Designing a minibinder against a STAS/SEC14 domain protein

A tryptophan stands out near the end of one target helix, with an isoleucine and a phenylalanine close by. The site continues past several charged residues to a proline and a neighboring strand. The target is a STAS/SEC14 domain-containing protein from Pseudomonadota, and the binder is an 83-residue minibinder with two helices and a terminal loop. All structures and binding effects described here, however reasonable they look, are computed predictions and have not been measured.

Target sequence: MPAEILYRKDPEGLVFIYTGDVIGADIIGVNDKIADQKDCTYQISDFSRANSIKITPKELHRIAIQDCSIPEQYKLEKMAIIGNKAKYARLVDLYYTFAEIWVGKQRQYETRTFDTIEEANEWIGLK

Starting binder sequence: SNKEKQAAAREQFIKDAKDLANEAMAVKRKIREKLKRTGDKKAFKRDMAKAQAEYSRRLDALVAKFKKEMKENKGKPEYDLNQ

Co-folded model of the target and the binder:
Amino acid sequence: MPAEILYRKDPEGLVFIYTGDVIGADIIGVNDKIADQKDCTYQISDFSRANSIKITPKELHRIAIQDCSIPEQYKLEKMAIIGNKAKYARLVDLYYTFAEIWVGKQRQYETRTFDTIEEANEWIGLK
Amino acid sequence: SNKEKQAAAREQFIKDAKDLANEAMAVKRKIREKLKRTGDKKAFKRDMAKAQAEYSRRLDALVAKFKKEMKENKGKPEYDLNQ
């Protein structure tokens, strides 16, 4: 099931709200849809309402590549992942590993995981 | 039990993938240092392409091993984040 995509201004950003039974292909599909969002400085991927989240290594590798293949006109600085920080830690670590190899160390954006949207908003600088 | 072996395979894949990535990053770092010393851009492009291809081949092999181990233990080759 595709996520709900919300566009925000001041500053510009994207919020993806996942519900139901989420697979890696859903995340890949969302990333394909946002190719023309050039001025966003942040993304929030909210999985806290998903019933299940199942991702294969191949899907995770693809997601990492998508995130690292940001066109030069994108201003992305921060990606927040909302859900269960403790449970997500191992897979997020693997995501970092795949992303670092692809770009060769210099990702232009930072990724962090949070238990709540409030924590993520604080990190991003939204009030 | 099948569940214990599935969990072990999931942990082993993450470990092996991280080890592979660290090795690949070390190789790429040496290639970058050689470029800094020599200025040889042609060798750099060739060496980086080879390093990336080798990493990709080894990662594919790790994924195939993970899929086989999960199948043997009646599991799906995936990670479940909301068990």

Each candidate makes two replacements in the reference, the best design so far, which is initially the starting binder. Replacements carry forward only when a candidate becomes the reference. Residues belong to the binder unless marked as the target's.

What happens with I14→V in the first helix, where I14 rests on target R90, and N82→D in the loop, where N82 hydrogen-bonds to the backbone of target A50?

The pair is predicted to be deleterious. V14 keeps its contact, while D82 loses the hydrogen bond and lies against target S52. Unlike asparagine, a charged aspartate side chain cannot donate a hydrogen bond, which may contribute.

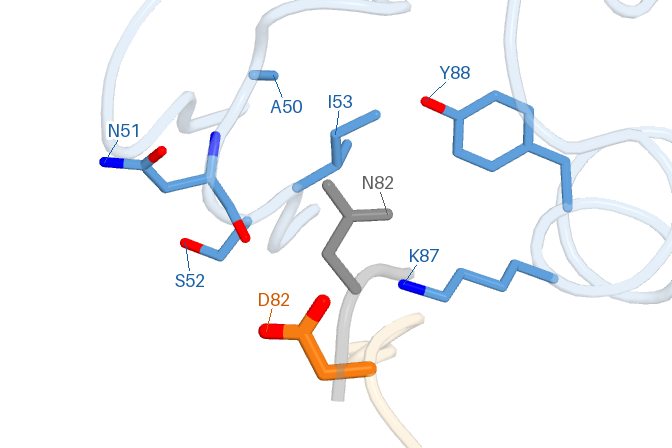
N82→D near target A50, S52 and I53, with the old side chain gray, the new one orange and target residues blue. Each close-up shows one of several predicted models, with close polar atoms joined by dashes; the text counts only contacts that most of the models share.

A17 in the first helix grazes target L94 and T97, and E78 in the loop lies against target K54 and T56. How do A17→L and E78→Y fare?

This candidate is predicted to be deleterious. L17 meets target L94 and F98, and Y78 keeps the glutamate's partners, but Y79 leaves target P57. The larger side chains may be hard to accommodate in this arrangement.

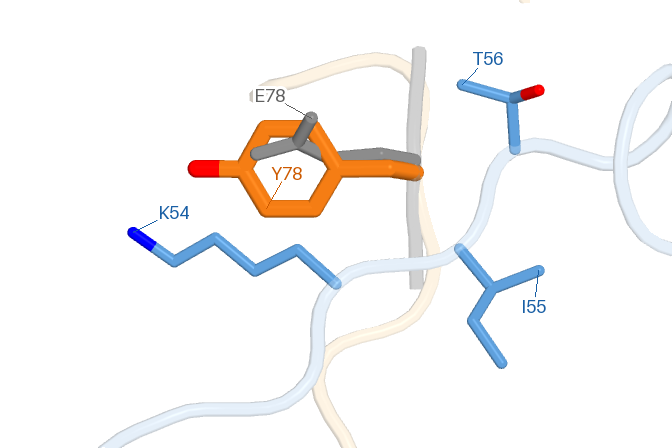
E78→Y beside target K54, I55 and T56.

D60 in the second helix has no steady partner, while Y79 in the loop touches target P57 and L91 and forms a backbone hydrogen bond with target I55. What follows from D60→N and Y79→L?

The effect is predicted to be deleterious. N60 brushes target K58, L79 retains the tyrosine's contacts, N82 gains target S52, and E78 loses target T56. These small shifts do not clearly explain the result.

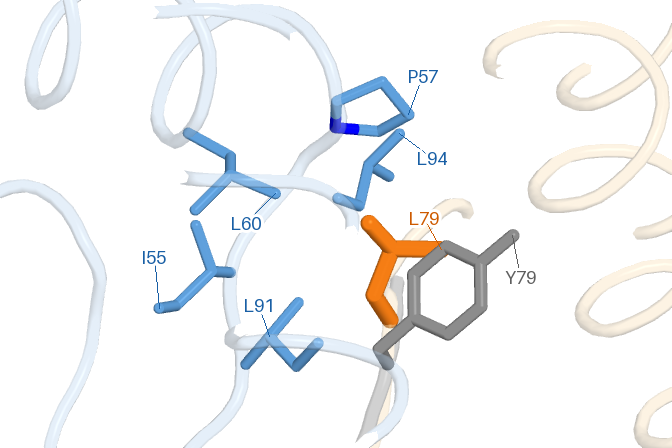
Y79→L among target I55, P57 and L91.

What of P77→L and E78→D, neighbors in the loop, where P77 skims target T56 and P57 and E78 contacts target K54 and T56?

Together they are predicted to be strongly deleterious. L77 remains peripheral and D78 adds target I55, so the contacts offer little explanation. Removing proline may loosen the loop just before it pairs with the target backbone.

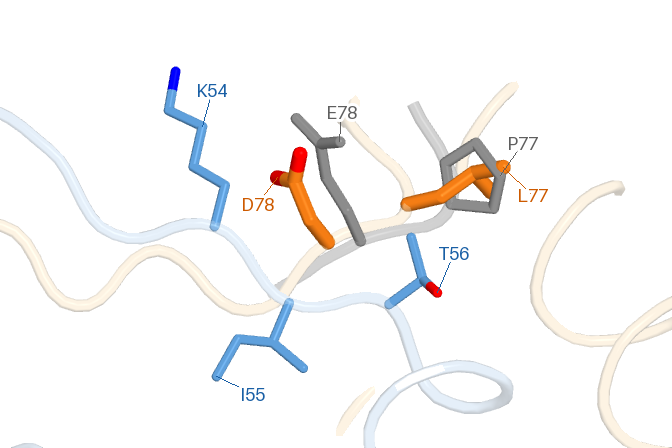
P77→L and E78→D by target K54, I55 and T56.

K18 in the first helix forms a salt bridge with target D93 but sits near the like charge of target R90, and D80 in the loop touches target K54. How does a candidate with K18→M and D80→Y compare?

It is predicted to be neutral, and the reference stays. M18 only grazes the target helix, while Y80 contacts target S52 and K54. Losing an attraction and a repulsion together may roughly balance out.

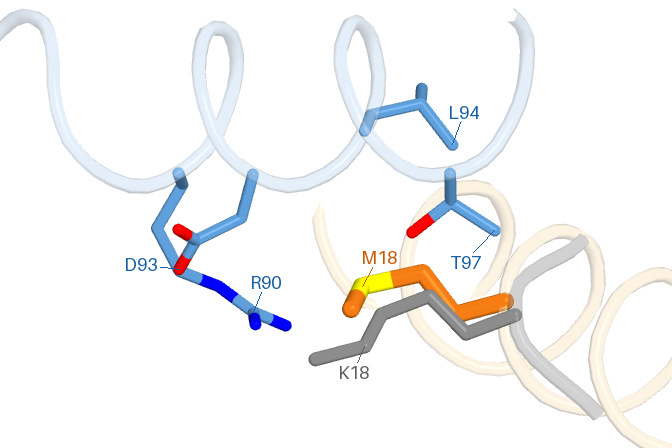
K18→M facing target R90, D93, L94 and T97.

In the first helix, I14 contacts target R90 and M25 contacts target I101. What do I14→V and M25→L do?

These replacements are predicted to be neutral and are not kept. Both contacts survive, and L25 also reaches target E100. Similar hydrophobic side chains seem tolerated here, which points tentatively to N82→D as the trouble in the first candidate.

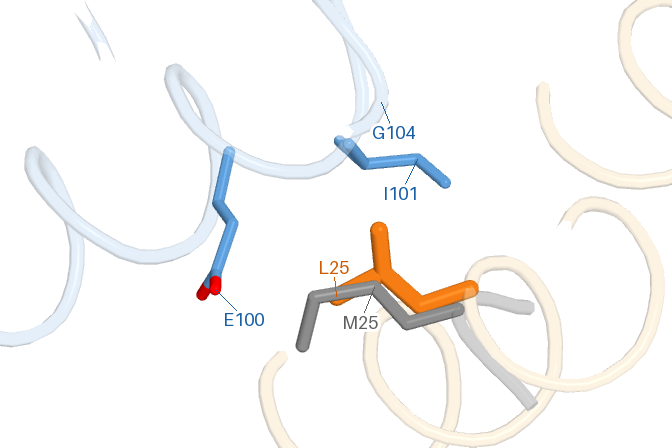
M25→L near target E100, I101 and G104.

L59 in the second helix presses against target H61 and F98, while Y79 touches target P57 and L91 and pairs with the backbone of target I55. What comes of L59→G with Y79→L?

The combination is predicted to be beneficial and becomes the reference. The binder shifts, leaving G59 in light contact with target I101 and W102. L79 keeps the backbone bond and target P57, but not target L91. F13 gains target F98, I14 moves from target R90 to L94, and L20 reaches target I101 as M25 and K28 let go of it. Since Y79→L brings no gain alongside D60→N, a plausible reading is that removing bulk at position 59 lets the helices settle differently, though neither replacement is tested alone.

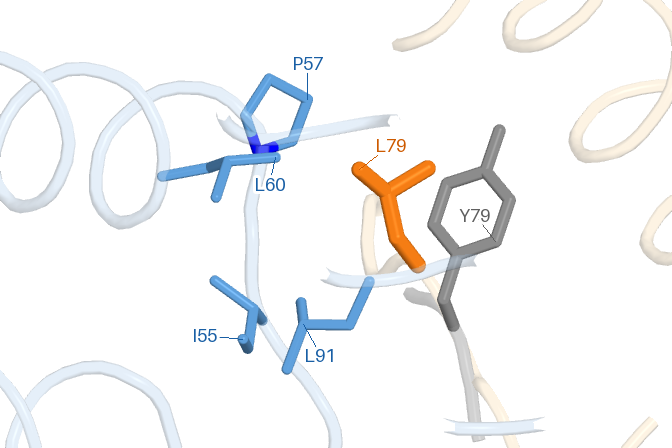
Y79→L with target I55, P57, L60 and L91.

F13 in the first helix now lies against target P57 and F98, and D60 hydrogen-bonds to target W102. What is the effect of F13→V and D60→E?

The change is predicted to be deleterious. Neither new side chain holds a steady contact, and S56 loses its hydrogen bond to the backbone of target I101. Valine is probably too short to stand in for the ring, and glutamate may place its carboxylate poorly. New contacts at A17, K18 and Q52 apparently do not compensate.

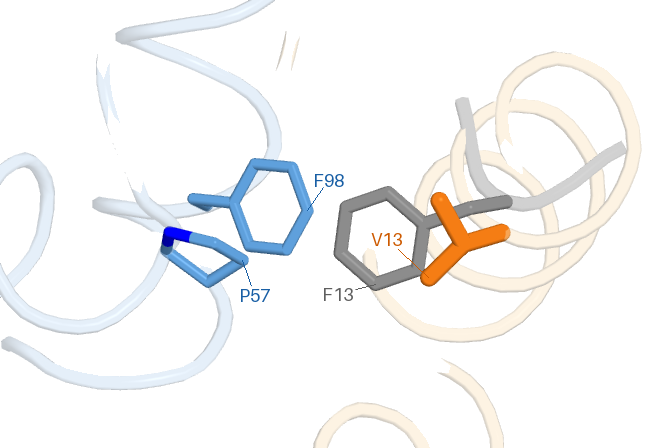
F13→V opposite target P57 and F98.

In the current reference, A17 skims target T97 and I101, and E78 touches target K54. How do A17→L and E78→Y fare here?

They are predicted to be beneficial, and both enter the reference. L17 nestles against target F98, I101 and W102, and Y78 spans target K54 and T56, although F13 loses target F98. The same pair is unfavorable in the starting binder, so its value depends on the replacements at 59 and 79. The shifted helix probably now points leucine into a hydrophobic space that alanine cannot fill.

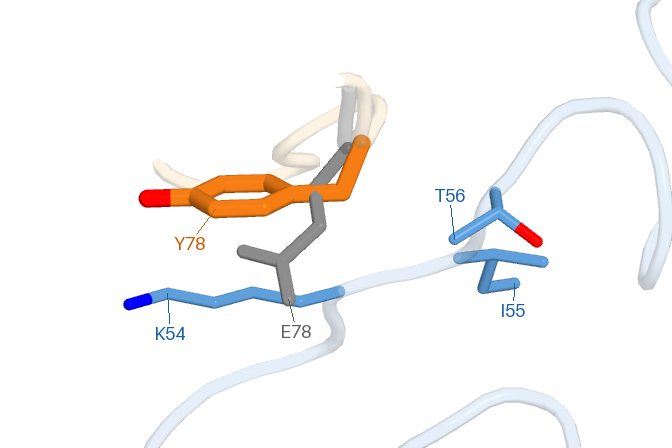
E78→Y alongside target K54, I55 and T56.

A21 in the first helix sits against target T97, E100 and I101, and V63 in the second touches target P57 and W102. What results from A21→V and V63→A?

This exchange is predicted to be strongly deleterious. V21 has the same partners, A63 hardly reaches its own, and S56 loses its bond to target I101. Valine may crowd a close approach between helices, while alanine may leave a hydrophobic gap.

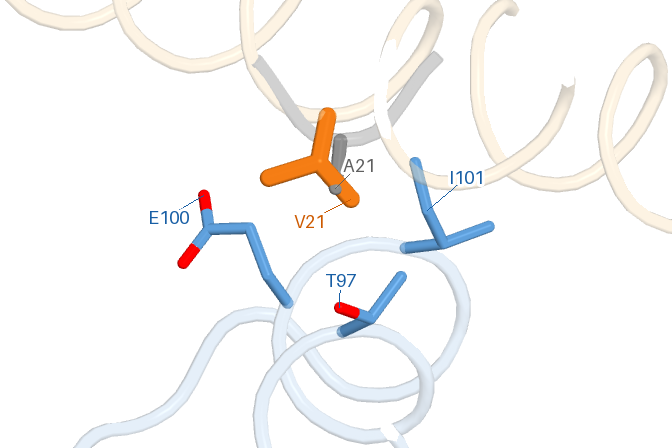
A21→V against target T97, E100 and I101.

What happens with E11→Q, where E11 in the first helix forms a salt bridge with target R90, and S56→D, where S56 in the second hydrogen-bonds to the backbone of target I101?

The candidate is predicted to be strongly deleterious. Both interactions disappear, D56 lies against target W102, and L81 loses its backbone bond to target I53. A likely cost is putting a negative charge where a small hydroxyl can donate to a backbone carbonyl.

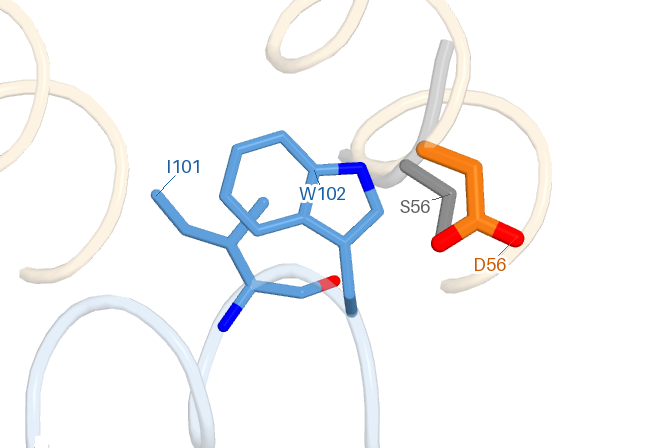
S56→D beside target I101 and W102.

And if E11→Q, at that same salt bridge, comes with F13→L, where F13 rests on target P57?

The result is predicted to be neutral, leaving the reference unchanged. Q11 has no steady partner, L13 just brushes the proline, and the L81 backbone gains a hydrogen bond to target R90. The salt bridge appears dispensable, which suggests that S56→D causes most of the previous loss.

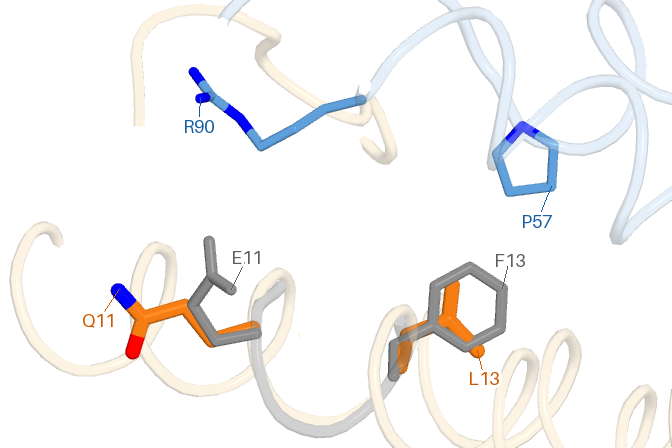
F13→L and E11→Q with target P57 and R90.

R32 in the first helix has no lasting contact, and Y55 in the second only grazes target I101. How do R32→Y and Y55→F compare with the reference?

They are predicted to be deleterious. Their own contacts are unchanged, yet S56, D80 and L81 lose interactions with target I101, K54 and I53, respectively. The effect seems indirect, and its route is unclear.

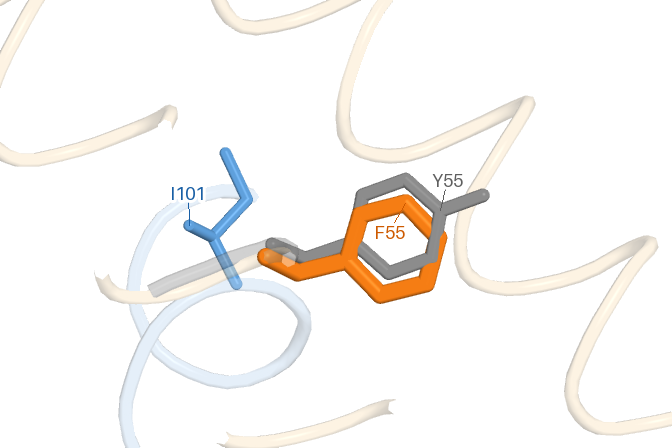
Y55→F near target I101.

A24 in the first helix lightly touches target E100, and F66 in the second leans on target P57. What do A24→G and F66→V bring?

The pair is predicted to be strongly deleterious. Neither position keeps a steady contact, and A21, K28 and L79 lose interactions with target T97, E100 and L94, respectively. Valine probably cannot cover the proline as an aromatic ring does, and glycine may destabilize the helix.

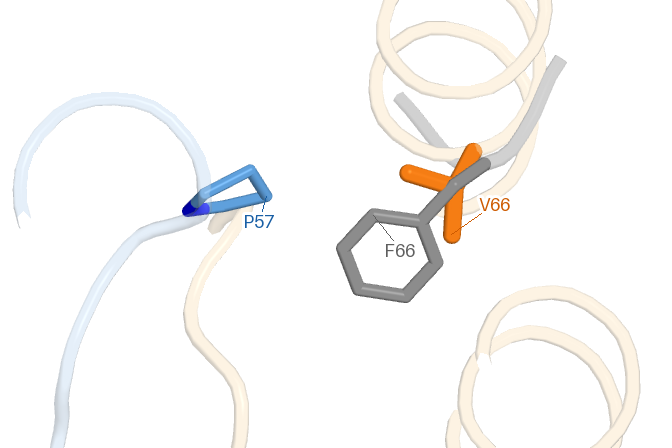
F66→V opposite target P57.

What about A24→Y, at that light contact with target E100, together with Q52→W, where Q52 in the second helix hydrogen-bonds to the backbone of target I101?

These replacements are predicted to be strongly deleterious. Y24 contacts target E100 and I101, but W52 loses the hydrogen bond and only skims target I101 and W102. A21 also parts from target T97 and E100, suggesting that the large rings wedge the surfaces apart.

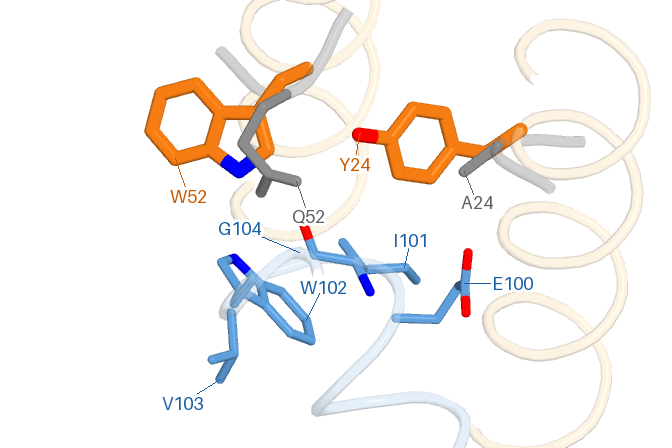
Q52→W and A24→Y around target E100, I101 and W102.

N2, at the start of the first helix, has no steady partner, while K28 farther along engages target E100 through a salt bridge and a hydrogen bond to its backbone. What follows from N2→L and K28→V?

The outcome is predicted to be strongly deleterious. L2 stays out of contact, V28 merely brushes target I101, L17 loses target I101 and W102, and L20 loses target I101. The long, charged lysine probably anchors this end of the interface in a way valine cannot.

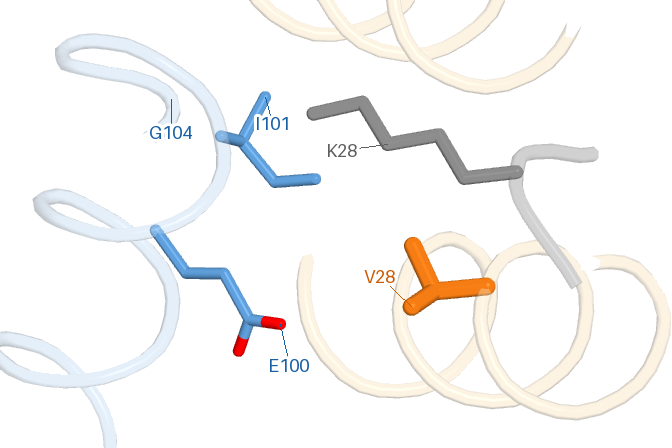
K28→V by target E100, I101 and G104.

D60 hydrogen-bonds to target W102, and Q83 at the end of the loop has no steady contact. How do D60→E and Q83→E fare?

This candidate is predicted to be deleterious. E60 keeps the bond and also lies against the tryptophan, and E83 remains free, but L81 loses both its backbone bond and its packing with target I53. Weaker pairing along the strand may be the cost, and either replacement could be responsible.

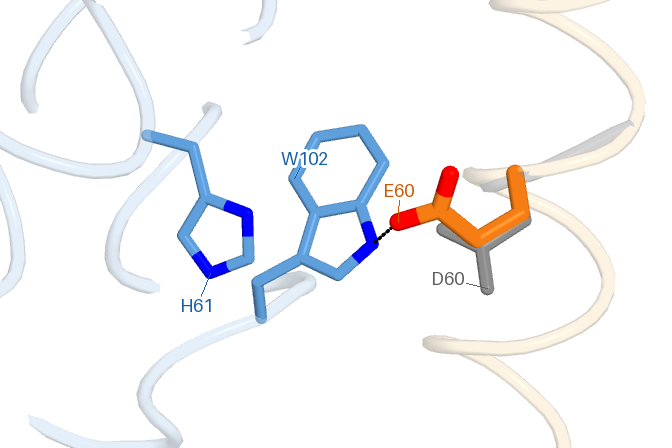
D60→E near target H61 and W102.

S56 hydrogen-bonds to the backbone of target I101, while L79 touches target L94 and pairs with the backbone of target I55. What is the effect of S56→L and L79→F?

Together they are predicted to be strongly deleterious. F79 keeps the backbone bond and contacts target P57, L60, L94 and F98. However, L56 trades its hydrogen bond for contact with target W102, K28 loses its bond to the backbone of target E100, and F13 leaves target P57. As with S56→D, losing the small hydroxyl may matter, though the bulkier F79 could also displace its neighbors.

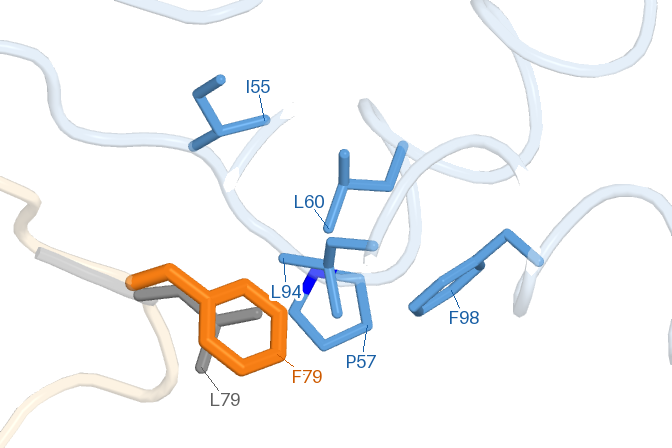
L79→F among target I55, P57, L60, L94 and F98.

The best design overall carries A17→L, L59→G, E78→Y and Y79→L. As a set they are predicted to be strongly beneficial relative to the start, and the interface is modelled with confidence.

Final binder sequence: SNKEKQAAAREQFIKDLKDLANEAMAVKRKIREKLKRTGDKKAFKRDMAKAQAEYSRRGDALVAKFKKEMKENKGKPYLDLNQ

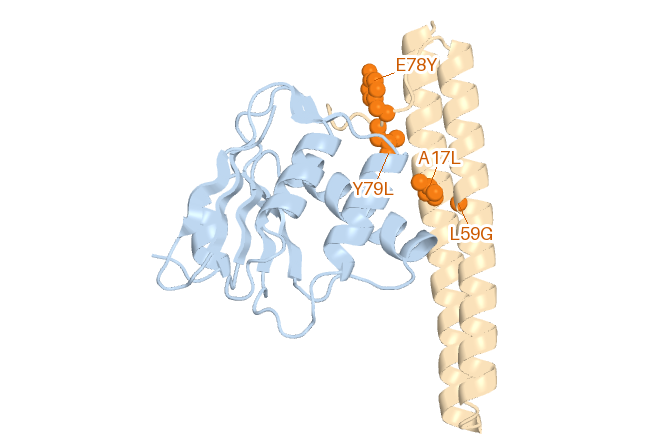
The whole final complex, with the target pale blue, the binder pale orange and side chains that differ from the start as orange spheres.

The predictions favor a hydrophobic center over target F98, I101 and W102, with leucine at binder position 17 once G59 and L79 are in place. L20 and a small A21 sit alongside, while V63 and the rings of F13 and F66 cover target P57. Around this center, they favor well-placed polar groups: K28 for target E100, Q52 and S56 for the backbone of target I101, and D60 for target W102. In the loop, they favor backbone pairing of L79 and L81 with target I55 and I53, with Y78 lying over target K54 and T56.

Because the replacements come in pairs, most individual roles remain inferences. The salt bridge from E11 appears optional, as does that from K18 in the starting binder. The predictions argue against adding bulk at 21, 24 or 52, shrinking 63, cutting 13 or 66 down to valine, lengthening D60, or giving up K28, S56 or P77. They give no reason to add contacts at the expense of hydrogen bonds to the target backbone.